The binder, an antibody Fv, covers a long loop, part of the helix that follows it and the beginning of the next loop on a YozE SAM-like domain-containing protein from Microbacteriaceae. This surface mixes nonpolar side chains, charges and exposed backbone.

Target sequence: MTYTFSGWLAKQSDRDDVVGELARSVQNDGLFPKHGDKAIFDGYFSADNTVAETRQAFERAWDEFEGLPG

Starting antibody: VH: QVQLVESGGGVVQPGRSLRLSCAASGFTFSSYAMHWVRQAPGKGLEWVAVIKDDGSKKYYADSVKGRFTISRDNSKNTLYLQMNSLRAEDTAVYYCARHYSDPELGIRKMDIWGQGTMVTVSS VL: DIQMTQSPSTLSASVGDRVTITCRASQSVGDDLAWYQQKPGKAPKLLIYKASTLQSGVPLRFSGSGSGTEFTLTISSLQPDDFATYYCQQLNFPFTFGQGTKVEIK

The two are predicted to dock like this:
């Protein structure tokens, strides 16, 4: 049972959509947050060369994560 | 012998630019993300910036975003900080530090630090 | 941003005392917490990582505990070499340090 965004996202790496691409992009990144609220992860996805598509994928992933029961 | 050595500090007027260097030796530099951390005289440590091991991602503290640029040259084992539009509040000792991580063991730490280089911004 | 608050800001102690420093995060950082020692004119030195794991070469009198939002660094019997300033740091973006705790001779 995963209660963190990072834990949830790690389980999405086999998807064939933008959320799966996002999961794979952070899979081996030692800088990716393990904890924190949405603002912490938003800060990570706001690197100076992050494209709008990546930020949009993060927003979609976060919405799915927040929609989880419990 | 694992070592980080900063250089390029000095005294400059507000609005000017300065470039810091951090020379790495004794480890595979290209395998590690690298940080800049600063400390104003008599004050605490403040994180400034980090760059991914391959240089593909860069992150900045809000206080320096748009003015400072972190970069690296893995062929020269060197980390850089380009500091533009310097302000009095940028006065500090600047340290480079190695980011060690092991995702499988859940390890995250800044394990190796340089001795720092002093930047003074004053009229 | 995650705020990291240390207490106390300054601590006076004698050689042999048990010293306890606390660090509180404004939101959970799990065990992504490190402790550093810094002496005047020197770079910080890593003492503890992953909240409770001792860095190689650090004396056994240092220990760390806690997870989530509250963490403690303990020096079981203070030595002359331990008079320094101590910082906690959370290791998720934006890698926030606490404001420091200065340990002084009583």
């Amino acid at each position: 049972m995963t209660y963190t965004f990072s834990g949830w996202l790690a389980k999405q790496s086999d998807r064939d959509d933008v959320v799966g691409e996002l999961a794979r992009s952070v899979q081996n990144d030692g800088l990716f947050p393990k904890h924190g609220d949405k603002a912490i992860f938003d800060g990570y996805f706001s690197a100076d060369n992050t494209v709008a598509e990546t930020r949009q994928a993060f927003e979609r992933a976060w919405d799915e994560f927040e929609g989880l029961p419990g | 012998q694992v070592q980080l050595v900063e250089s390029g500090g000095g005294v400059v007027q507000p609005g000017r630019s300065l470039r810091l260097s951090c020379a790495a030796s004794g480890f595979t530099f290209s395998s590690y993300a690298m940080h800049w951390v600063r400390q104003a005289p008599g004050k605490g440590l403040e994180w400034v910036a980090v760059i991914k091991d391959d240089g593909s991602k860069k992150y900045y503290a809000d206080s320096v975003k748009g003015r400072f640029t972190i970069s690296r040259d893995n062929s020269k084992n060197t980390l850089y900080l380009q500091m533009n539009s310097l302000r009095a509040e940028d006065t500090a000792v600047y340290y480079c530090a190695r980011h060690y991580s092991d995702p499988e063991l859940g390890i995250r730490k800044m394990d190796i630090w340089g001795q720092g280089t002093m930047v003074t911004v004053s009229s | 941003d995650i705020q990291m608050t240390q207490s106390p800001s300054t601590l006076s102690a004698s050689v042999g005392d048990r010293v306890t420093i606390t660090c509180r995060a404004s939101q959970s950082v799990g065990d992504d917490l490190a402790w550093y020692q810094q002496k005047p004119g020197k770079a910080p030195k890593l003492l503890i990582y992953k909240a409770s794991t001792l860095q190689s070469g650090v004396p056994l009198r240092f220990s760390g505990s806690g997870s989530g939002t509250e963490f403690t660094l303990t020096i079981s019997s203070l030595q002359p070499d331990d008079f320094a300033t101590y910082y906690c740091q959370q290791l998720n973006f934006p890698f926030t340090f606490g404001q420091g705790t200065k340990v002084e001779i009583k």

Residues are numbered sequentially along each chain, not by an antibody numbering scheme. All structures and binding changes here are computed predictions, with no measurement to confirm them. Each variant is compared with the parent, the best design up to that point.

## Light-chain F93P

In CDR-L3, light-chain Phe93 rests against Gly43 in the target's helix. Replacing it with proline is predicted to strengthen binding, and this variant becomes the parent.

Pro93 packs against target Pro33 and Tyr44, while heavy-chain Lys57 gains contact with Tyr44 and heavy-chain Lys52 with target Leu31. Some other contacts disappear, so the benefit may come from a resettling of the interface as much as from proline itself.

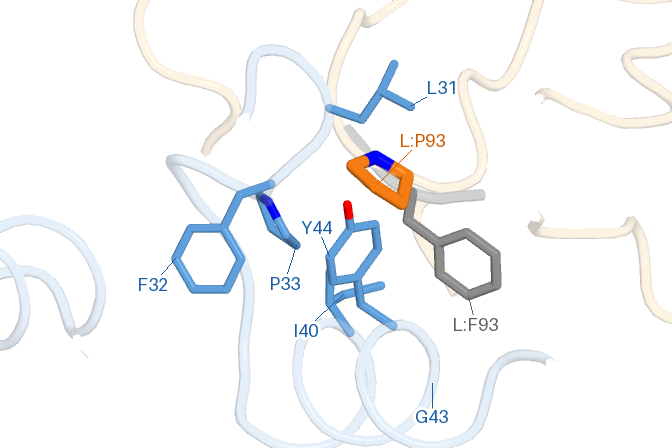
Light-chain F93P, with the old side chain in gray, the new one in orange and target residues, including Pro33, Gly43 and Tyr44, in blue. Here and below, any dashes link polar atoms that lie close in one sampled model; the description keeps to bonds found in a majority of the models.

## Light-chain N92V

Neighboring light-chain Asn92 hydrogen-bonds to the backbone of target Lys34 and His35 and packs against His35. With valine here, the model finds binding much less likely, and the parent stays.

Val92 touches Pro33 and His35, but its side chain cannot form hydrogen bonds. Covering polar backbone without giving it a partner is probably costly.

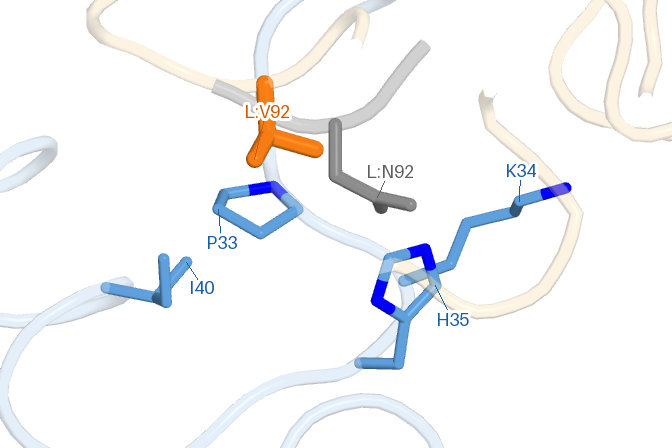
Light-chain N92V beside target Pro33, Lys34 and His35.

## Light-chain N92L

Leucine is close in size to light-chain Asn92, whose amide meets the backbone of target Lys34 and His35. The replacement is predicted to weaken binding sharply and is dropped.

No reliable bound arrangement emerges, so new contacts cannot be read. The result suggests that size alone does not stand in for the amide.

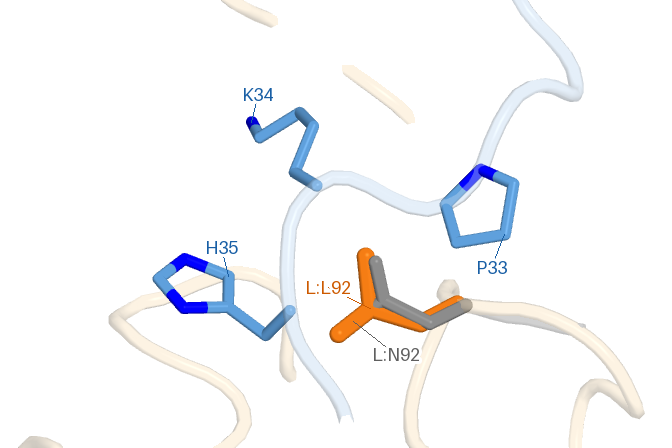
Light-chain N92L, overlaid on the parent's pose, near target Pro33, Lys34 and His35.

## Light-chain N92Y

Tyrosine puts a ring and a hydroxyl where light-chain Asn92 bonds to the target's loop backbone. This variant is far less likely to bind, by the model, and Asn92 stays.

The placement of the antibody is again uncertain. A hydroxyl at the end of a long, rigid side chain presumably cannot reproduce the bonds of a short amide.

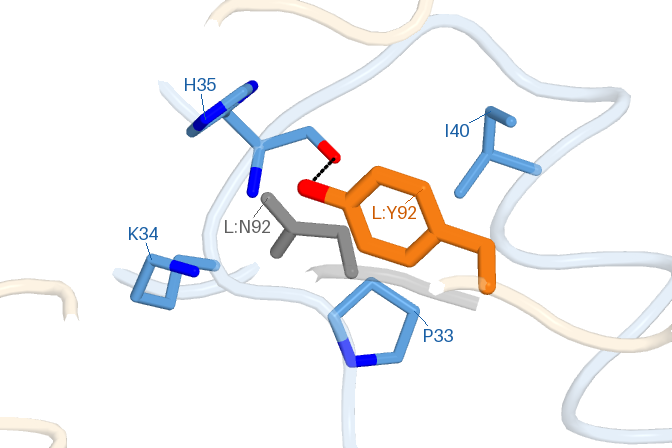
Light-chain N92Y with target Pro33, Lys34, His35 and Ile40.

## Light-chain D32Q

In CDR-L1, light-chain Asp32 lies against target Lys34 and forms a salt bridge with it. Glutamine is predicted to weaken binding greatly, leaving the parent unchanged.

The model settles on no dependable complex. Glutamine is polar but neutral, so the lost charge pairing is a likely cause, although its extra length may also matter.

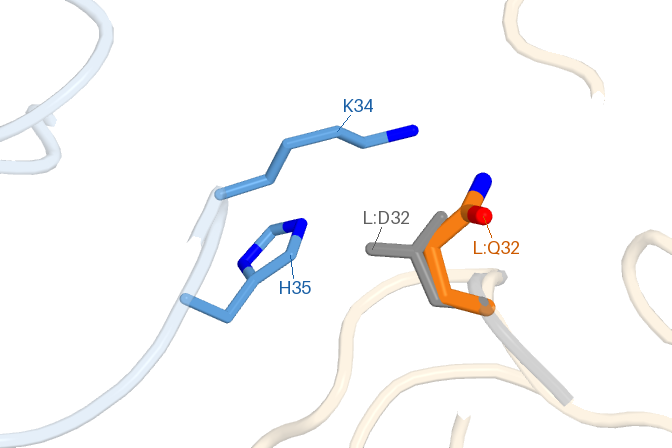
Light-chain D32Q, superimposed on the parent's pose, near target Lys34 and His35.

## Heavy-chain Y59T

Heavy-chain Tyr59, in CDR-H2, lies across target Gly43 and Tyr44. Threonine makes binding less likely in the model and is not kept.

Thr59 has no consistent contact with the target, and light-chain Pro93 loses touch with Tyr44. A new salt bridge from heavy-chain Lys52 to target Asp29 does not make up the difference. Threonine is probably too short to reach the helix.

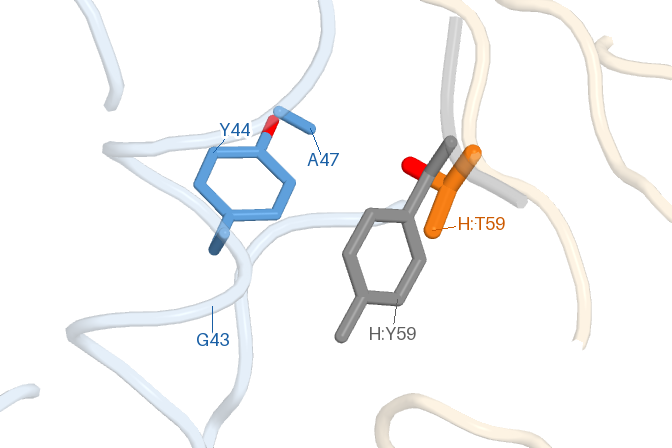
Heavy-chain Y59T facing target Gly43, Tyr44 and Ala47.

## Heavy-chain K57F

Also in CDR-H2, heavy-chain Lys57 packs against target Tyr44 and hydrogen-bonds to its backbone. Phenylalanine is predicted to strengthen binding, so the new parent carries both light-chain F93P and heavy-chain K57F.

Phe57 gives up the hydrogen bond but contacts target Leu31, Tyr44 and Ala47 together. This nonpolar patch plausibly suits a broad hydrophobic ring better than a flexible, charged chain. Elsewhere, heavy-chain Pro103 gains contact with target Asn28, and heavy-chain Lys52 leaves target Asp29.

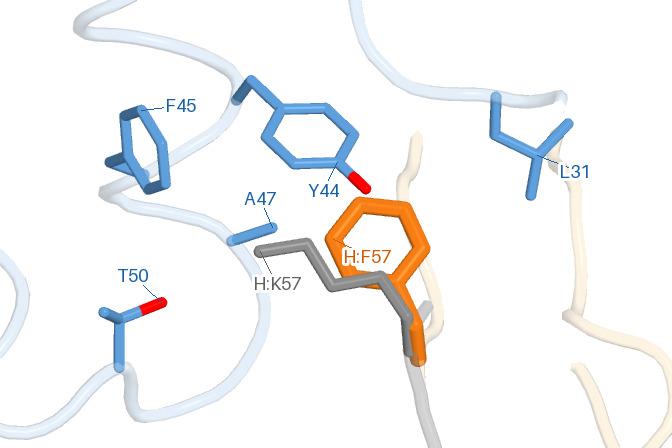
Heavy-chain K57F among target Leu31, Tyr44, Phe45 and Ala47.

## Heavy-chain F57Y

Tyrosine adds a hydroxyl to heavy-chain Phe57, the ring lying on target Leu31, Tyr44 and Ala47. The prediction is weaker binding, and Phe57 is retained.

Tyr57 touches the same residues, so local contacts do not explain the decline. The hydroxyl may be poorly accommodated on this nonpolar patch. Farther away, light-chain Gln27 loses contact with the target's Asp37 side chain.

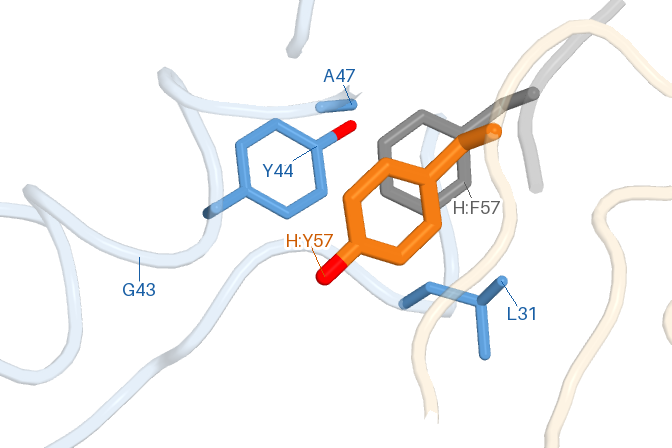
Heavy-chain F57Y against target Leu31, Tyr44 and Ala47.

## Light-chain Q27Y

Light-chain Gln27, in CDR-L1, packs against target Gly36 and Asp37 and hydrogen-bonds to both the backbone and side chain of Asp37. With tyrosine, the antibody is less likely to bind, by the model, so the parent stands.

Tyr27 keeps the packing but bonds to the Gly36 backbone instead. The glutamine amide, able to donate and accept hydrogen bonds, seems the better match for Asp37.

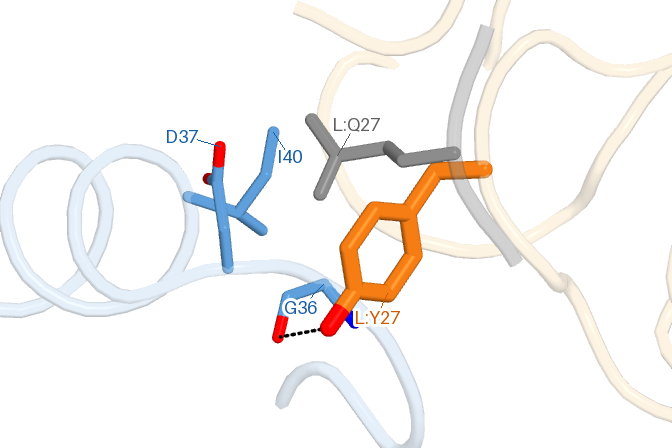
Light-chain Q27Y next to target Gly36, Asp37 and Ile40.

## Light-chain P93S

In the current parent, light-chain Pro93 packs only against target Pro33. Serine leaves predicted binding essentially unchanged and is not adopted.

Ser93 makes the same contact, which suggests that proline's rigid ring is not essential in this setting.

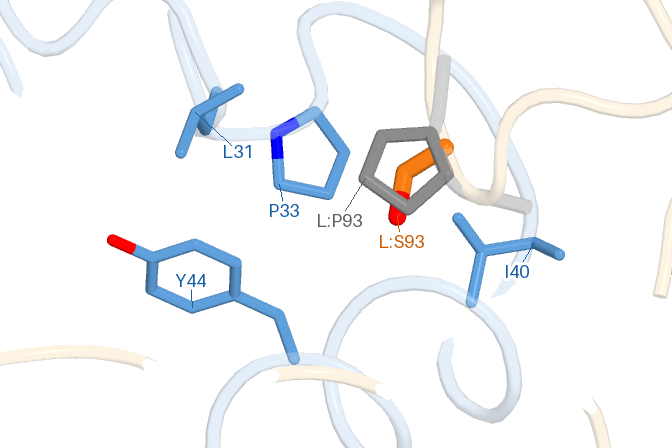
Light-chain P93S with target Pro33, Ile40 and Tyr44.

## Heavy-chain F57N

Asparagine puts a small polar group in place of heavy-chain Phe57, which covers target Leu31, Tyr44 and Ala47. Binding is predicted to weaken substantially, and the replacement is discarded.

Asn57 only grazes target Tyr44 and Asn49, and heavy-chain Tyr59 loses its contact with target Gly43. The amide appears to lack both the reach and the nonpolar surface for this site.

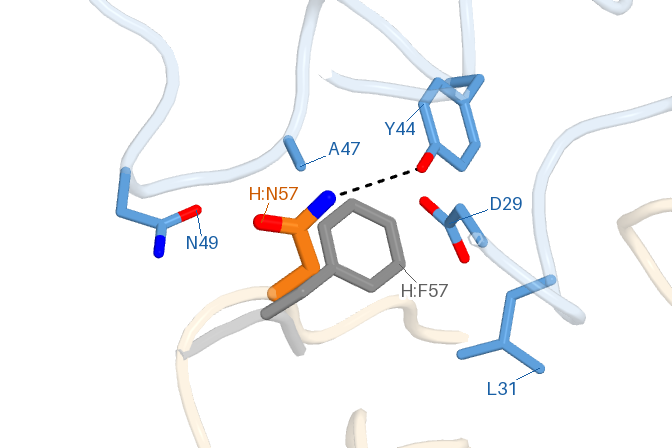
Heavy-chain F57N near target Leu31, Tyr44, Ala47 and Asn49.

## Light-chain G30H

Light-chain Gly30, in CDR-L1, makes only glancing contact with target His35. Histidine here makes the variant much less likely to bind in the model, so glycine stays.

His30 does pack against His35, but nearby light-chain Gln27 loses its hold on the target's Asp37 side chain. The added bulk, or the loss of glycine's backbone freedom, may disturb CDR-L1. An extra contact need not be a net gain.

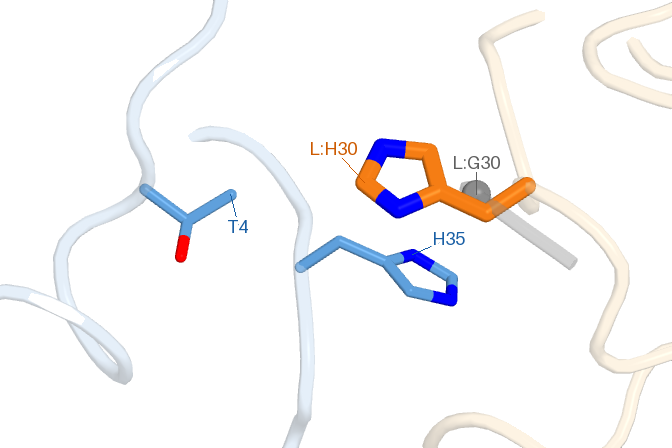
Light-chain G30H beside target Thr4 and His35.

## Light-chain N92F

Light-chain Asn92 now packs against target Pro33 and His35 while bonding to the backbone of Lys34 and His35. Phenylalanine is predicted to weaken binding severely and is not carried forward.

Phe92 extends the packing to target Ile40, but the hydrogen bonds vanish and light-chain Asp32 no longer packs against Lys34. As with valine, leucine and tyrosine, the missing amide is the likeliest explanation.

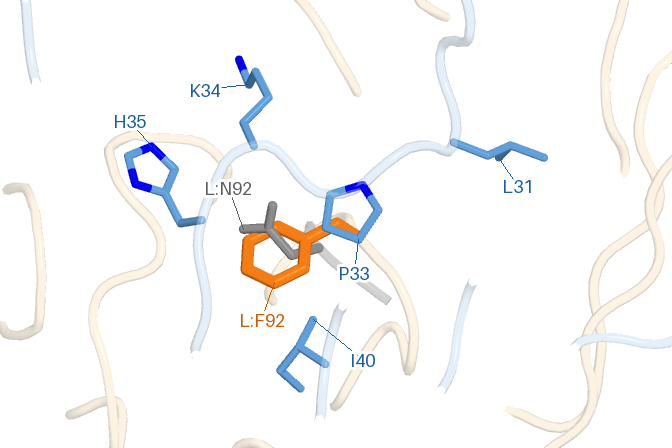
Light-chain N92F among target Pro33, Lys34, His35 and Ile40.

## Heavy-chain F57A

Alanine removes the ring of heavy-chain Phe57 from target Leu31, Tyr44 and Ala47. By the model, binding becomes far less likely, and the parent is kept.

Ala57 makes no lasting contact with the target. Heavy-chain Tyr59 also loses target Gly43, and light-chain Gln27 loses the target's Asp37 side chain, suggesting that the ring helps seat the wider interface.

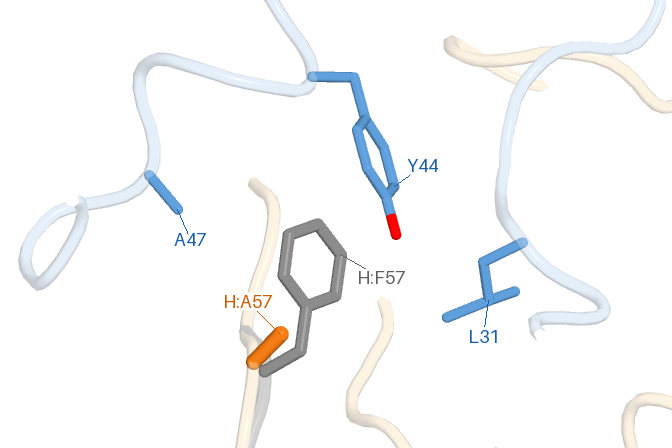
Heavy-chain F57A opposite target Leu31, Tyr44 and Ala47.

## Light-chain P93F

This replacement returns light-chain Pro93, which touches target Pro33, to the starting phenylalanine. It is predicted to strengthen binding, and the variant, which retains heavy-chain K57F, becomes the parent.

Phe93 now packs against target Pro33, Ile40, Gly43 and Tyr44, whereas it originally met only Gly43. Proline was favored alongside heavy-chain Lys57, so Phe57 may seat the antibody in a way that lets this ring fit more fully. A residue's value can depend on the rest of the design.

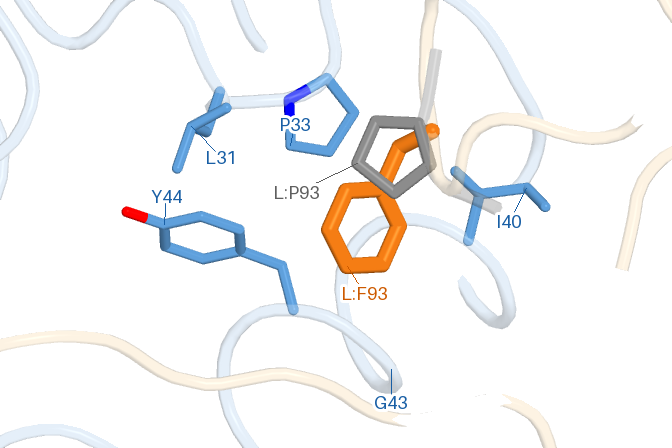
Light-chain P93F against target Pro33, Ile40, Gly43 and Tyr44.

## Heavy-chain P103I

In CDR-H3, heavy-chain Pro103 rests on target Asn28. With isoleucine, the model finds binding about as likely as before, and the parent remains.

Ile103 touches the same residue and nothing new. This polar edge of the site seems to offer little reward for more hydrophobic bulk.

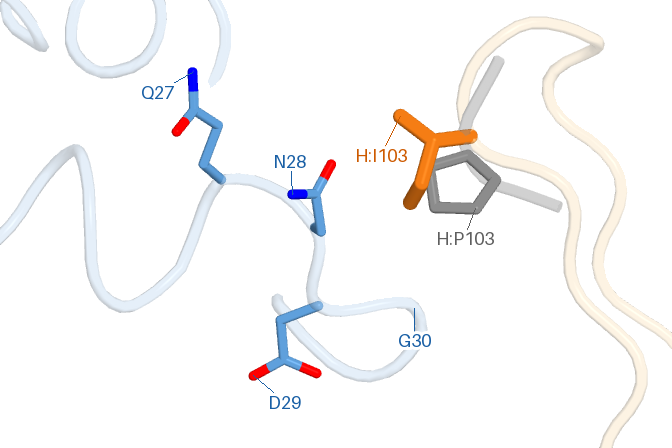
Heavy-chain P103I near target Gln27, Asn28 and Asp29.

## Heavy-chain K58L

Heavy-chain Lys58, between the aromatic residues of CDR-H2, only brushes target Ala47 and Asp48. Leucine has no appreciable effect on predicted binding and is not taken up.

Leu58 is similarly marginal, skimming target Ala47 and Asn49. Neither side chain seems engaged enough for its chemistry to matter.

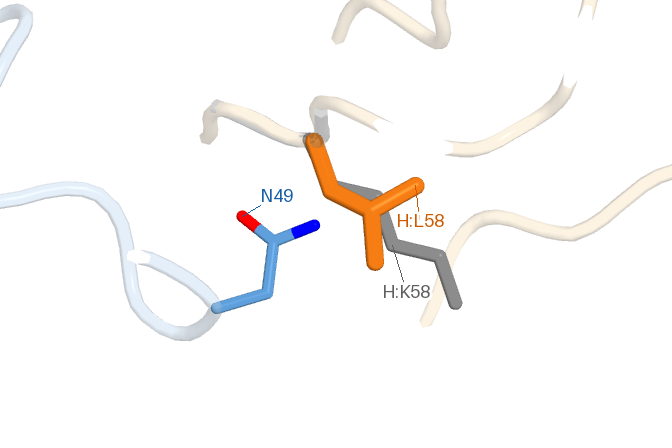
Heavy-chain K58L near target Asn49.

## Heavy-chain F57V

Valine offers a compact hydrophobic alternative to heavy-chain Phe57 on target Leu31, Tyr44 and Ala47. It is predicted to weaken binding markedly, so Phe57 stays.

Val57 hardly reaches target Ala47 and Asn49. Heavy-chain Tyr59 shifts from target Gly43 to Tyr44, while heavy-chain Lys52 and Arg108 lose contact with target Leu31 and Gly30, respectively. Hydrophobicity without sufficient reach is apparently not enough.

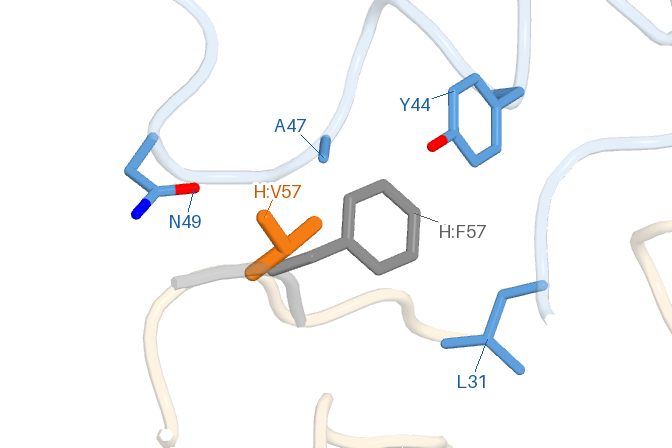
Heavy-chain F57V with target Leu31, Tyr44, Ala47 and Asn49.

## What the target asks of a binder

The best design overall differs from the start only by heavy-chain K57F, since light-chain position 93 has returned to phenylalanine. It is predicted to bind far better than the starting antibody, with a confidently modelled interface.

Final antibody: VH: QVQLVESGGGVVQPGRSLRLSCAASGFTFSSYAMHWVRQAPGKGLEWVAVIKDDGSFKYYADSVKGRFTISRDNSKNTLYLQMNSLRAEDTAVYYCARHYSDPELGIRKMDIWGQGTMVTVSS VL: DIQMTQSPSTLSASVGDRVTITCRASQSVGDDLAWYQQKPGKAPKLLIYKASTLQSGVPLRFSGSGSGTEFTLTISSLQPDDFATYYCQQLNFPFTFGQGTKVEIK

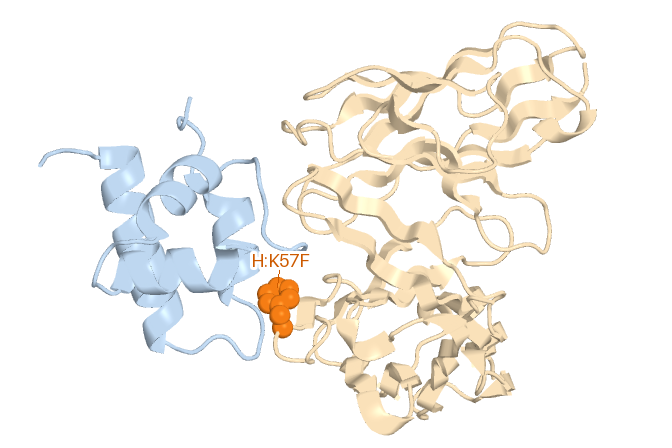
The final complex, with the target in pale blue, the binder in pale orange and the changed side chain, heavy-chain Phe57, as orange spheres.

The predictions favor aromatic cover for the target's nonpolar surface. Heavy-chain Phe57 spans Leu31, Tyr44 and Ala47, and heavy-chain Tyr59 lies on Gly43 and Ala47. Once Phe57 is present, light-chain Phe93 is preferred over Pro33, Ile40, Gly43 and Tyr44.

Along the target's loop, they favor closely matched polar partners: the light-chain Asn92 amide for the Lys34 and His35 backbone, the negative charge of light-chain Asp32 for Lys34, and light-chain Gln27 for Asp37. Heavy-chain His99 and Arg108 also bond to this loop's backbone, though neither is varied here.

The model disfavors short side chains at heavy-chain positions 57 and 59, an added hydroxyl at 57, and hydrophobic or aromatic replacements for light-chain Asn92. It also disfavors trading light-chain Asp32 for glutamine, Gln27 for tyrosine or Gly30 for histidine. The replacements tried at peripheral heavy-chain positions 58 and 103 make little predicted difference.